# A minibinder on the loops of a reductase-activating protein

The starting design is a 93-residue helical minibinder that rests its third and fourth helices against loops of its target, the anaerobic ribonucleoside-triphosphate reductase-activating protein. All structures and binding effects described here are computed, not measured.

Target sequence: MNYQTIIKDDLVNGEGVRCSLFVSGCSHGCDGCFNEEAWDYRSGQLFSTETVEIILQELKKPYVSGLSLLGGDPLMKKNIDEVLNLCKVVKETYPSKTIWCWSGYTLDEIMKNHAKDILQYLDVLVDGKFIESEKNLKLPFRGSNNQRILYKNKDF

Starting design: SRYLTAQEFIDLHNGMIETFRELGVDDLERRARRSLSAYQRGDSPRTVDREMMSLLHAMIDVVDTTEDPRIEEIVLALLPDLVEVIQLYRAQN

Co-folded model of the target and the binder:
């Protein structure tokens, strides 16, 4: 898979200080999407073993709370295998660090599709497509009112 | 989902100022005083945010570079409290 960027020491995309990976590739086609450039799975940079080591080095910092997965959609078929492997390595290396994931799939869709195994690794899922008519920039961690913040052991 | 009160902002900053004074980390004490002063003066949300971020980055730098394990431990323990205040402040402004 490819990725757009890694934001180190991110305070915007999840609770606490995050290492945020912005993956490439999305097929949801949301109107008014903030980052249409990320829809192409070939855009950005190649995600590799070196990329995993960069992420692990950032997560080693005691003040970094965890990993955030955003950009396009981390749970797309073209991304899921590498995203699953990354989540597994992070949880094995740093069991106390949290993983947040944004997806245009709903929880119900994830439970029935190719990405269901991700739910064992996530601490927080922000689900639902961006919907321009429901846009609300006052929401924490969300762009539109239809999106939900879902917690492991409460919601899945 | 909780809201940051003015008293919570002030209490955190006064606690940090006292702690940084006791540790002798003068740059951190000065930045905490500037952040509190910007807030109490009623400076714009952008200005208050900038001062809090300047403090946060200086605290991270101290944690990463200090040779004193007491300073490292205490400054590291305060970081989550400041991050929470920054995130709540941004959500409200």
């Amino acid at each position: 898979m490819n990725y757009q960027t890694i934001i180190k020491d991110d305070l915007v995309n999840g609770e606490g200080v995050r290492c945020s990976l912005f993956v490439s590739g999305c097929s949801h086609g949301c109107d008014g999407c903030f980052n249409e450039e990320a829809w192409d799975y070939r855009s950005g940079q190649l995600f590799s073993t070196e990329t995993v080591e960069i992420i692990l080095q950032e997560l080693k910092k005691p003040y970094v709370s965890g990993l955030s997965l955003l950009g396009g959609d981390p749970l797309m078929k073209k991304n899921i295998d590498e995203v699953l492997n990354l989540c597994k390595v992070v949880k094995e290396t740093y069991p106390s660090k949290t993983i947040w994931c944004w997806s245009g799939y709903t929880l119900d869709e994830i439970m029935k599709n190719h990405a269901k195994d991700i739910l064992q690794y996530l601490d927080v899922l922000v689900d639902g497509k961006f919907i321009e008519s429901e846009k609300n920039l006052k929401l924490p961690f969300r762009g539109s009112n239809n999106q939900r913040i879902l917690y492991k052991n409460k919601d899945f | 989902s909780r809201y940051l009160t003015a008293q919570e902002f002030i209490d955190l900053h006064n606690g940090m100022i006292e702690t940084f004074r006791e540790l002798g980390v003068d740059d951190l004490e000065r930045r905490a005083r500037r952040s509190l002063s910007a807030y109490q003066r009623g400076d714009s949300p952008r200005t208050v945010d900038r001062e809090m971020m300047s403090l946060l980055h200086a605290m991270i730098d101290v944690v990463d570079t200090t040779e004193d394990p007491r300073i490292e431990e205490i400054v590291l323990a305060l970081l989550p409290d400041l991050v929470e205040v920054i995130q709540l402040y941004r959500a409200q402004n």

At one end of the interface, the binder's Ile60, Val63, Leu76 and Leu79 surround target Tyr63, and binder Asp64 hydrogen-bonds to it. At the other, the binder's Leu56, Val83 and Ile86 meet target Leu11, while binder Gln87 hydrogen-bonds to the target backbone at Leu11, Gly14 and Gly16.

## Helix 3 and its neighbours on helix 4

The first mutant, I60M with D64E on helix 3, is a better predicted binder and becomes the running best. Ile60 touches only target Tyr63, whereas the longer, flexible methionine also reaches Asp9 and Val17. Glu64 keeps the hydrogen bond to Tyr63, though binder Gln87 loses its bond to Gly16. Methionine's reach may explain the gain, but neither change is tested alone.

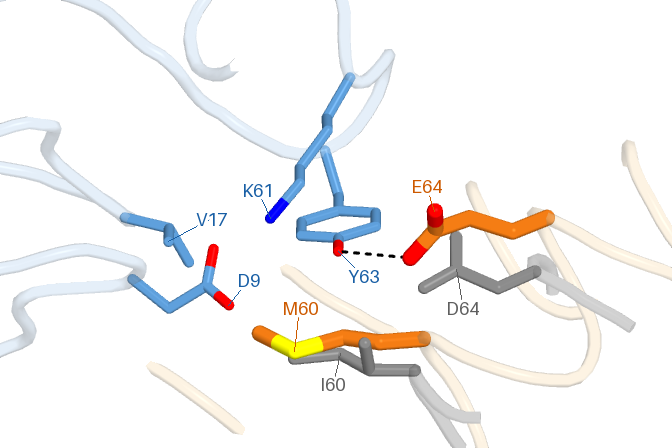
I60M and D64E near target Asp9, Val17, Lys61 and Tyr63, with old side chains gray, new ones orange and target residues blue. Dashes in these pictures mark polar contacts in a single prediction; the text follows the consensus of the predictions, so the two can differ.

With L79I and R90D on helix 4, predicted affinity is about the same, and the running best stands. Isoleucine meets target Tyr63 as leucine does. Arginine's faint contact with target Leu11 and Val12 disappears, as does binder Met60's contact with Asp9.

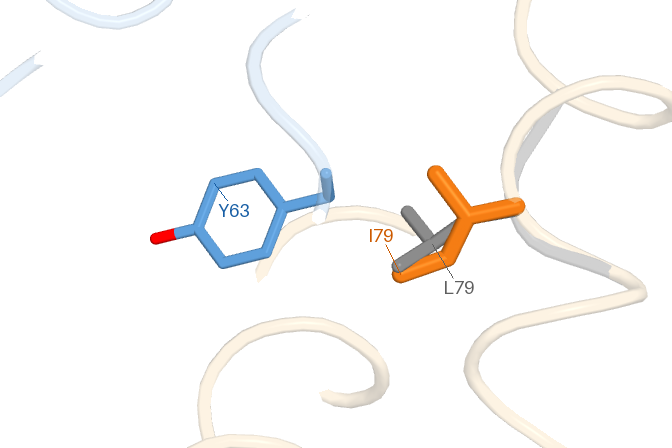
L79I beside target Tyr63.

Pairing L79I with the reversal E64D improves the modelled interface, so the running best now carries Met60, Ile79 and the original Asp64. Both changed positions keep their contacts with target Tyr63, and binder Val63 regains its own. The two changes may together let the tyrosine settle more snugly.

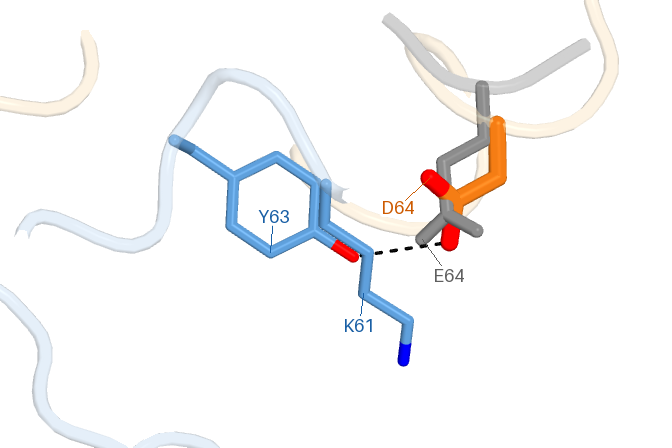
E64D beside target Lys61 and Tyr63.

A58G, on helix 3, leaves predicted affinity essentially unchanged and is not kept. Neither residue makes lasting contact with the target.

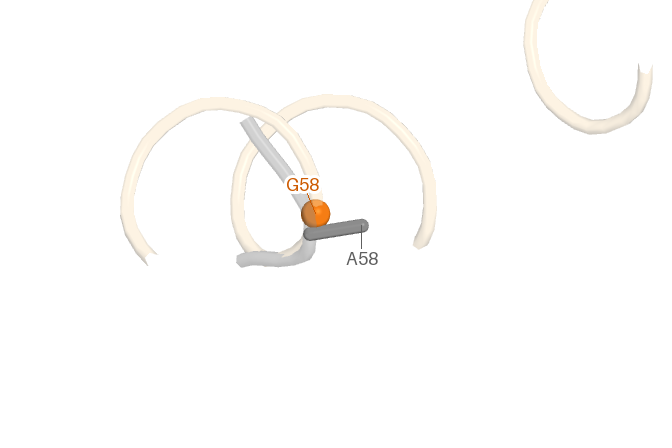
A58G, with no target residue near enough to draw.

The mutant combining D64N and I86V is predicted to bind worse. Neutral Asn64 still hydrogen-bonds to target Tyr63 but no longer lies against it, and on helix 4 the shorter Val86 only grazes target Leu11. Either loss of packing could be responsible.

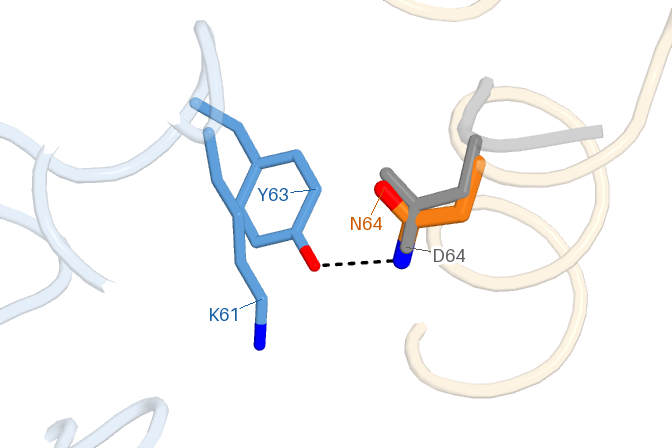
D64N beside target Lys61 and Tyr63.

M60L with R90T gives a far poorer predicted binder. Leucine keeps target Asp9 and Tyr63 but misses Val17, and Thr90 has no stable contact. Since the earlier mutant lacking Arg90 showed little effect, losing methionine's reach is the likelier cause.

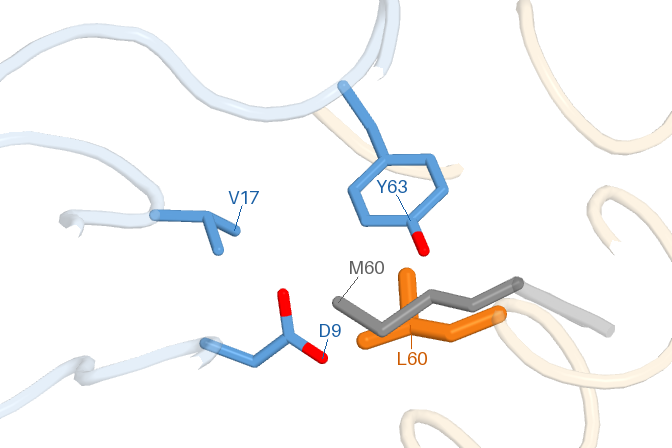
M60L among target Asp9, Val17 and Tyr63.

## Helix 4 across the Tyr63 and Leu11 loops

Predicted affinity is far lower with L76F and Q87L. In the running best, Leu76 lies against target Pro62 and Tyr63, and Gln87 bonds to the backbone of Leu11. The mutant cannot be placed reliably, so its contacts are unknown, although a leucine side chain cannot make that hydrogen bond.

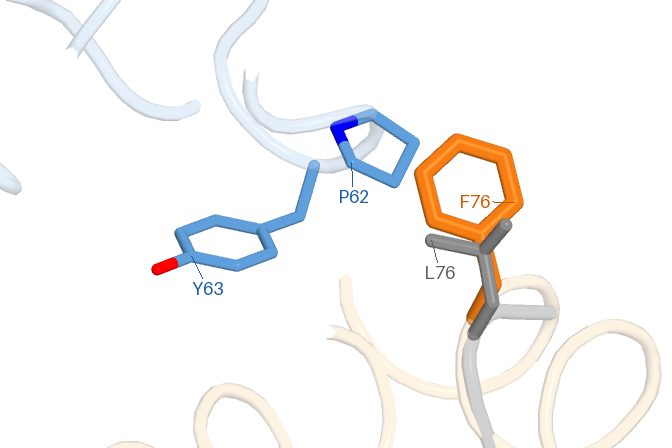
L76F beside target Pro62 and Tyr63.

P80F is predicted to bind far better and joins the running best. Proline makes no lasting target contact, whereas phenylalanine rests against target Tyr63, plausibly burying more of that aromatic ring. Replacing proline may also let helix 4 sit differently: binder Gln87 recovers its bond to Gly16, while Met60 leaves target Asp9.

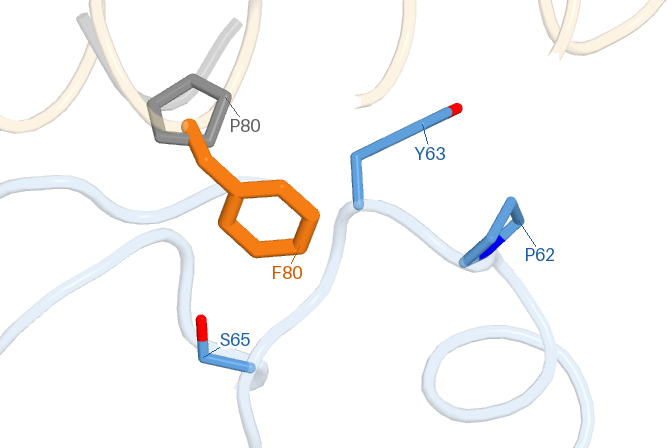
P80F near target Pro62, Tyr63 and Ser65.

With L76F and F80Y, the modelled interface deteriorates sharply. Leu76 and Phe80 both touch target Tyr63, and enlarging both may crowd it, but the mutant has no dependable placement in which to check this.

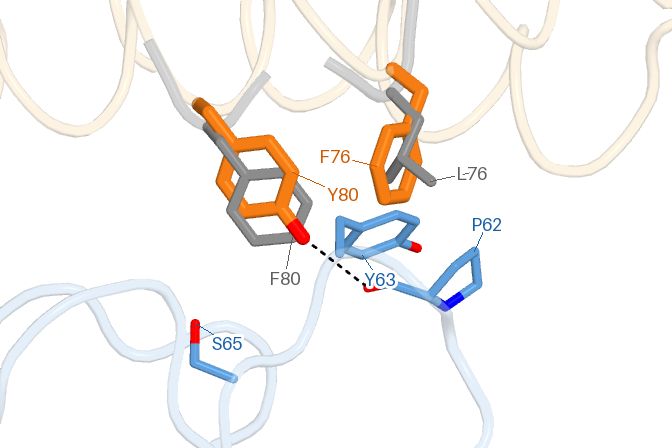
L76F and F80Y near target Pro62, Tyr63 and Ser65.

I79L together with Q87M is predicted to bind far worse. Leu79 still meets target Tyr63, but Met87 merely brushes the Leu11 loop and target Phe141. Glutamine's amide can both donate and accept hydrogen bonds, which suits exposed backbone, and losing those bonds is the probable cost.

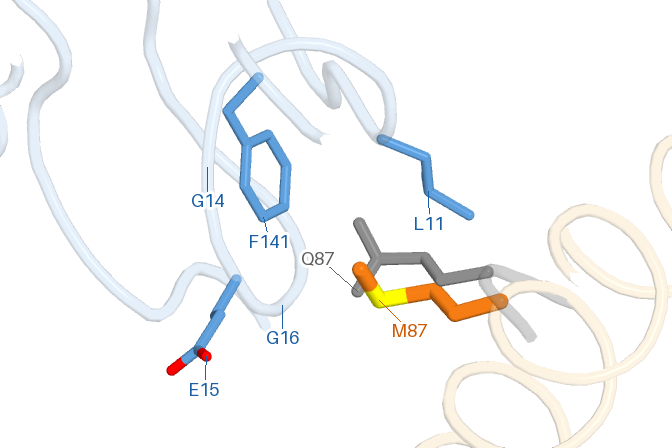
Q87M near target Leu11, Gly14, Glu15, Gly16 and Phe141.

Changing the same positions with I79E and Q87Y also yields a far poorer predicted binder. No reliable bound arrangement emerges. Chemistry suggests two difficulties: glutamate brings charge into the nonpolar cluster around target Tyr63, and tyrosine is a bulky substitute for the amide.

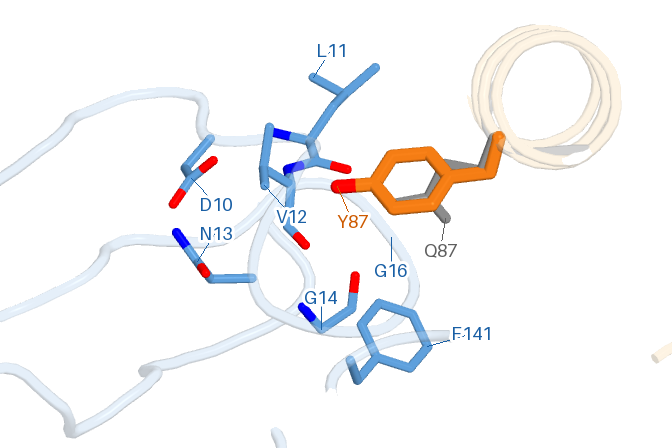
Q87Y laid onto the running best's pose, near target Leu11, Gly14, Gly16 and neighbouring residues.

For F80Y with Q87E, predicted affinity is much lower. Tyr80 stays against target Tyr63 and even adds a hydrogen bond to the backbone of Pro62. Glu87, however, keeps only the bond to target Gly16, presumably because a carboxylate cannot donate to backbone carbonyls. Either change may contribute, and a new hydrogen bond evidently guarantees nothing.

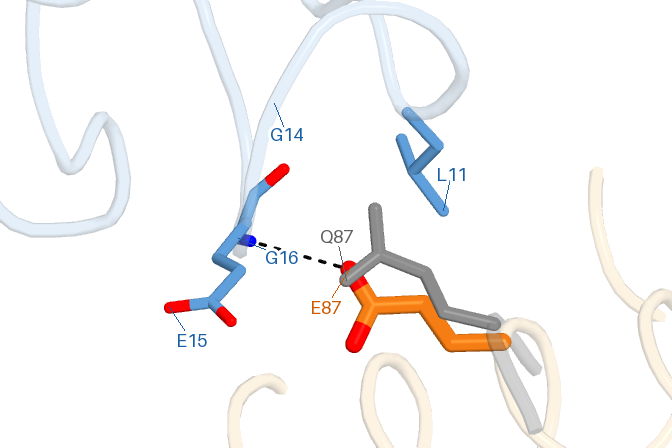
Q87E near target Leu11, Gly14, Glu15 and Gly16.

F80S alone makes a far poorer predicted binder. Small, polar serine loses the contact with target Tyr63, which suggests that Phe80 contributes through its ring and not simply by replacing proline. Binder Met60 returns to target Asp9, as it does in the Q87M and Q87E mutants, without making up the loss.

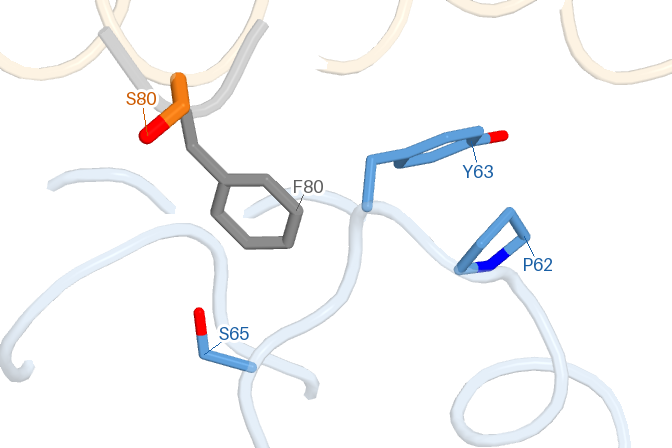
F80S near target Pro62, Tyr63 and Ser65.

## The nonpolar face, its rim and the outer surface

The modelled interface deteriorates greatly with L56W on helix 3 and I79W on helix 4. Leu56 ordinarily touches target Leu11, and Ile79 touches Tyr63. Two tryptophans may be too large for these spaces, though the mutant's position is too uncertain to tell.

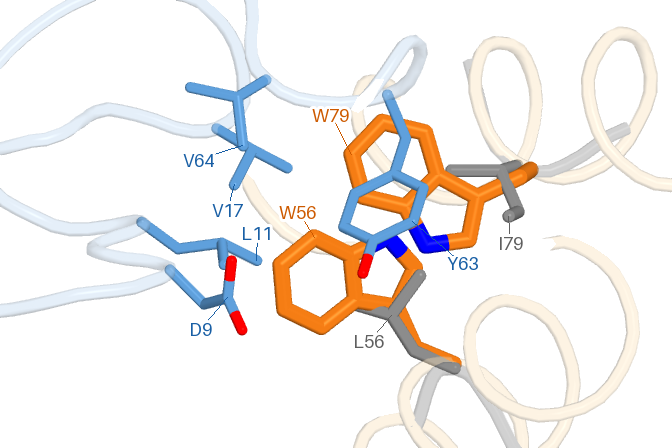
L56W and I79W laid onto the running best's pose, near target Asp9, Leu11, Val17, Tyr63 and Val64.

L76M with R90Y is predicted to bind much worse. Met76 retains target Pro62 but loses Tyr63, and Tyr90 finds no steady partner. Thinner packing around the target tyrosine is a plausible cause, but a cost from Tyr90 cannot be excluded.

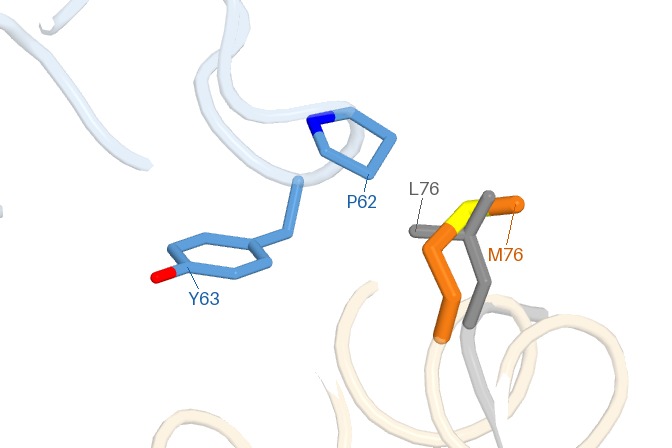
L76M beside target Pro62 and Tyr63.

On its own, R90S leaves predicted affinity about level and is not carried forward. Serine gives up arginine's glancing contact with target Leu11 and Val12, so that contact near the end of helix 4 seems dispensable.

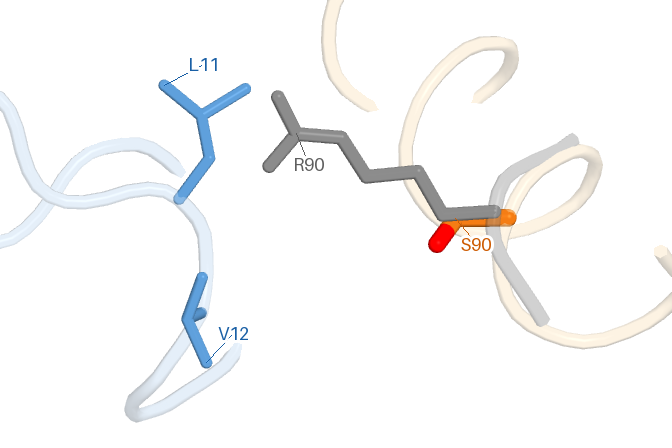
R90S near target Leu11 and Val12.

Q7E is predicted to bind about as well as the running best, which stays. This helix 1 position does not engage the target with either side chain.

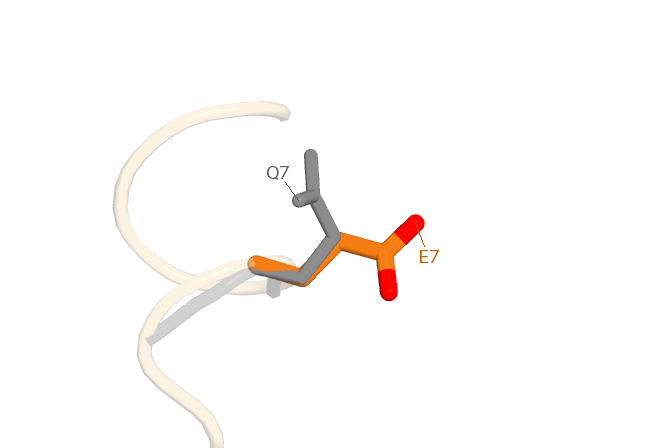
Q7E, with no target residue near enough to draw.

Combining L76F and F80L gives much lower predicted affinity. Phe76 preserves the contacts with target Pro62 and Tyr63, and binder Met60 regains Asp9, but Leu80 loses its hold on Tyr63. This echoes F80S and suggests that a ring at position 76 cannot replace one at 80.

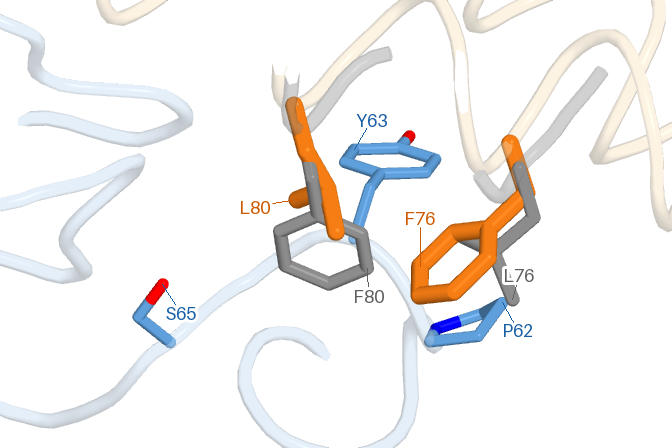
L76F and F80L near target Pro62, Tyr63 and Ser65.

## The whole interface

The overall best design carries I60M, L79I and P80F. It is a far better predicted binder than the start, with a confidently modelled interface.

Final design: SRYLTAQEFIDLHNGMIETFRELGVDDLERRARRSLSAYQRGDSPRTVDREMMSLLHAMMDVVDTTEDPRIEEIVLALIFDLVEVIQLYRAQN

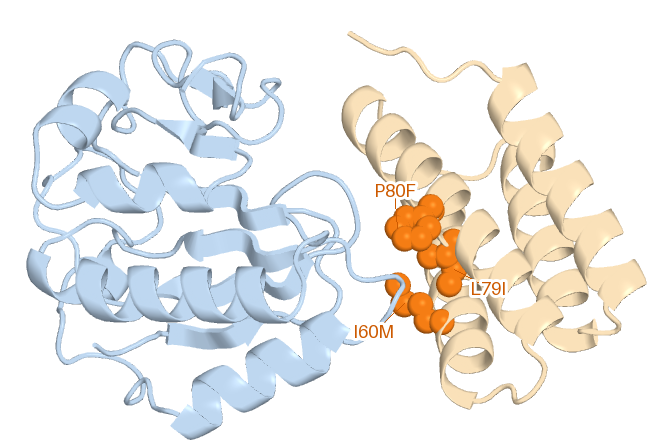
The final complex, with the target pale blue, the binder pale orange and the side chains from I60M, L79I and P80F as orange spheres.

Around target Tyr63, the predictions favor a close, mostly nonpolar enclosure. Phenylalanine at binder position 80 has the clearest support, from single changes both to and from it. Paired changes point to a long, flexible Met60 that also reaches target Val17, aliphatic Leu76 and Ile79, and a hydrogen-bonding Asp64 next to binder Val63.

At the target's Leu11 loop, they favor a glutamine amide at binder position 87 to pair with the backbone. Nonpolar side chains surround it: the binder's Met53, Leu56 and Ile86 against Leu11, and Val83 against Gly16 and Val17. Binder positions 7, 58 and 90 tolerate the single changes tried.

The predictions argue against removing the ring at 80, replacing Gln87, shortening Met60 or Ile86, adding large aromatics at 56, 76 or 79, and placing charge at 79. Only the first of these warnings rests on a change tested alone.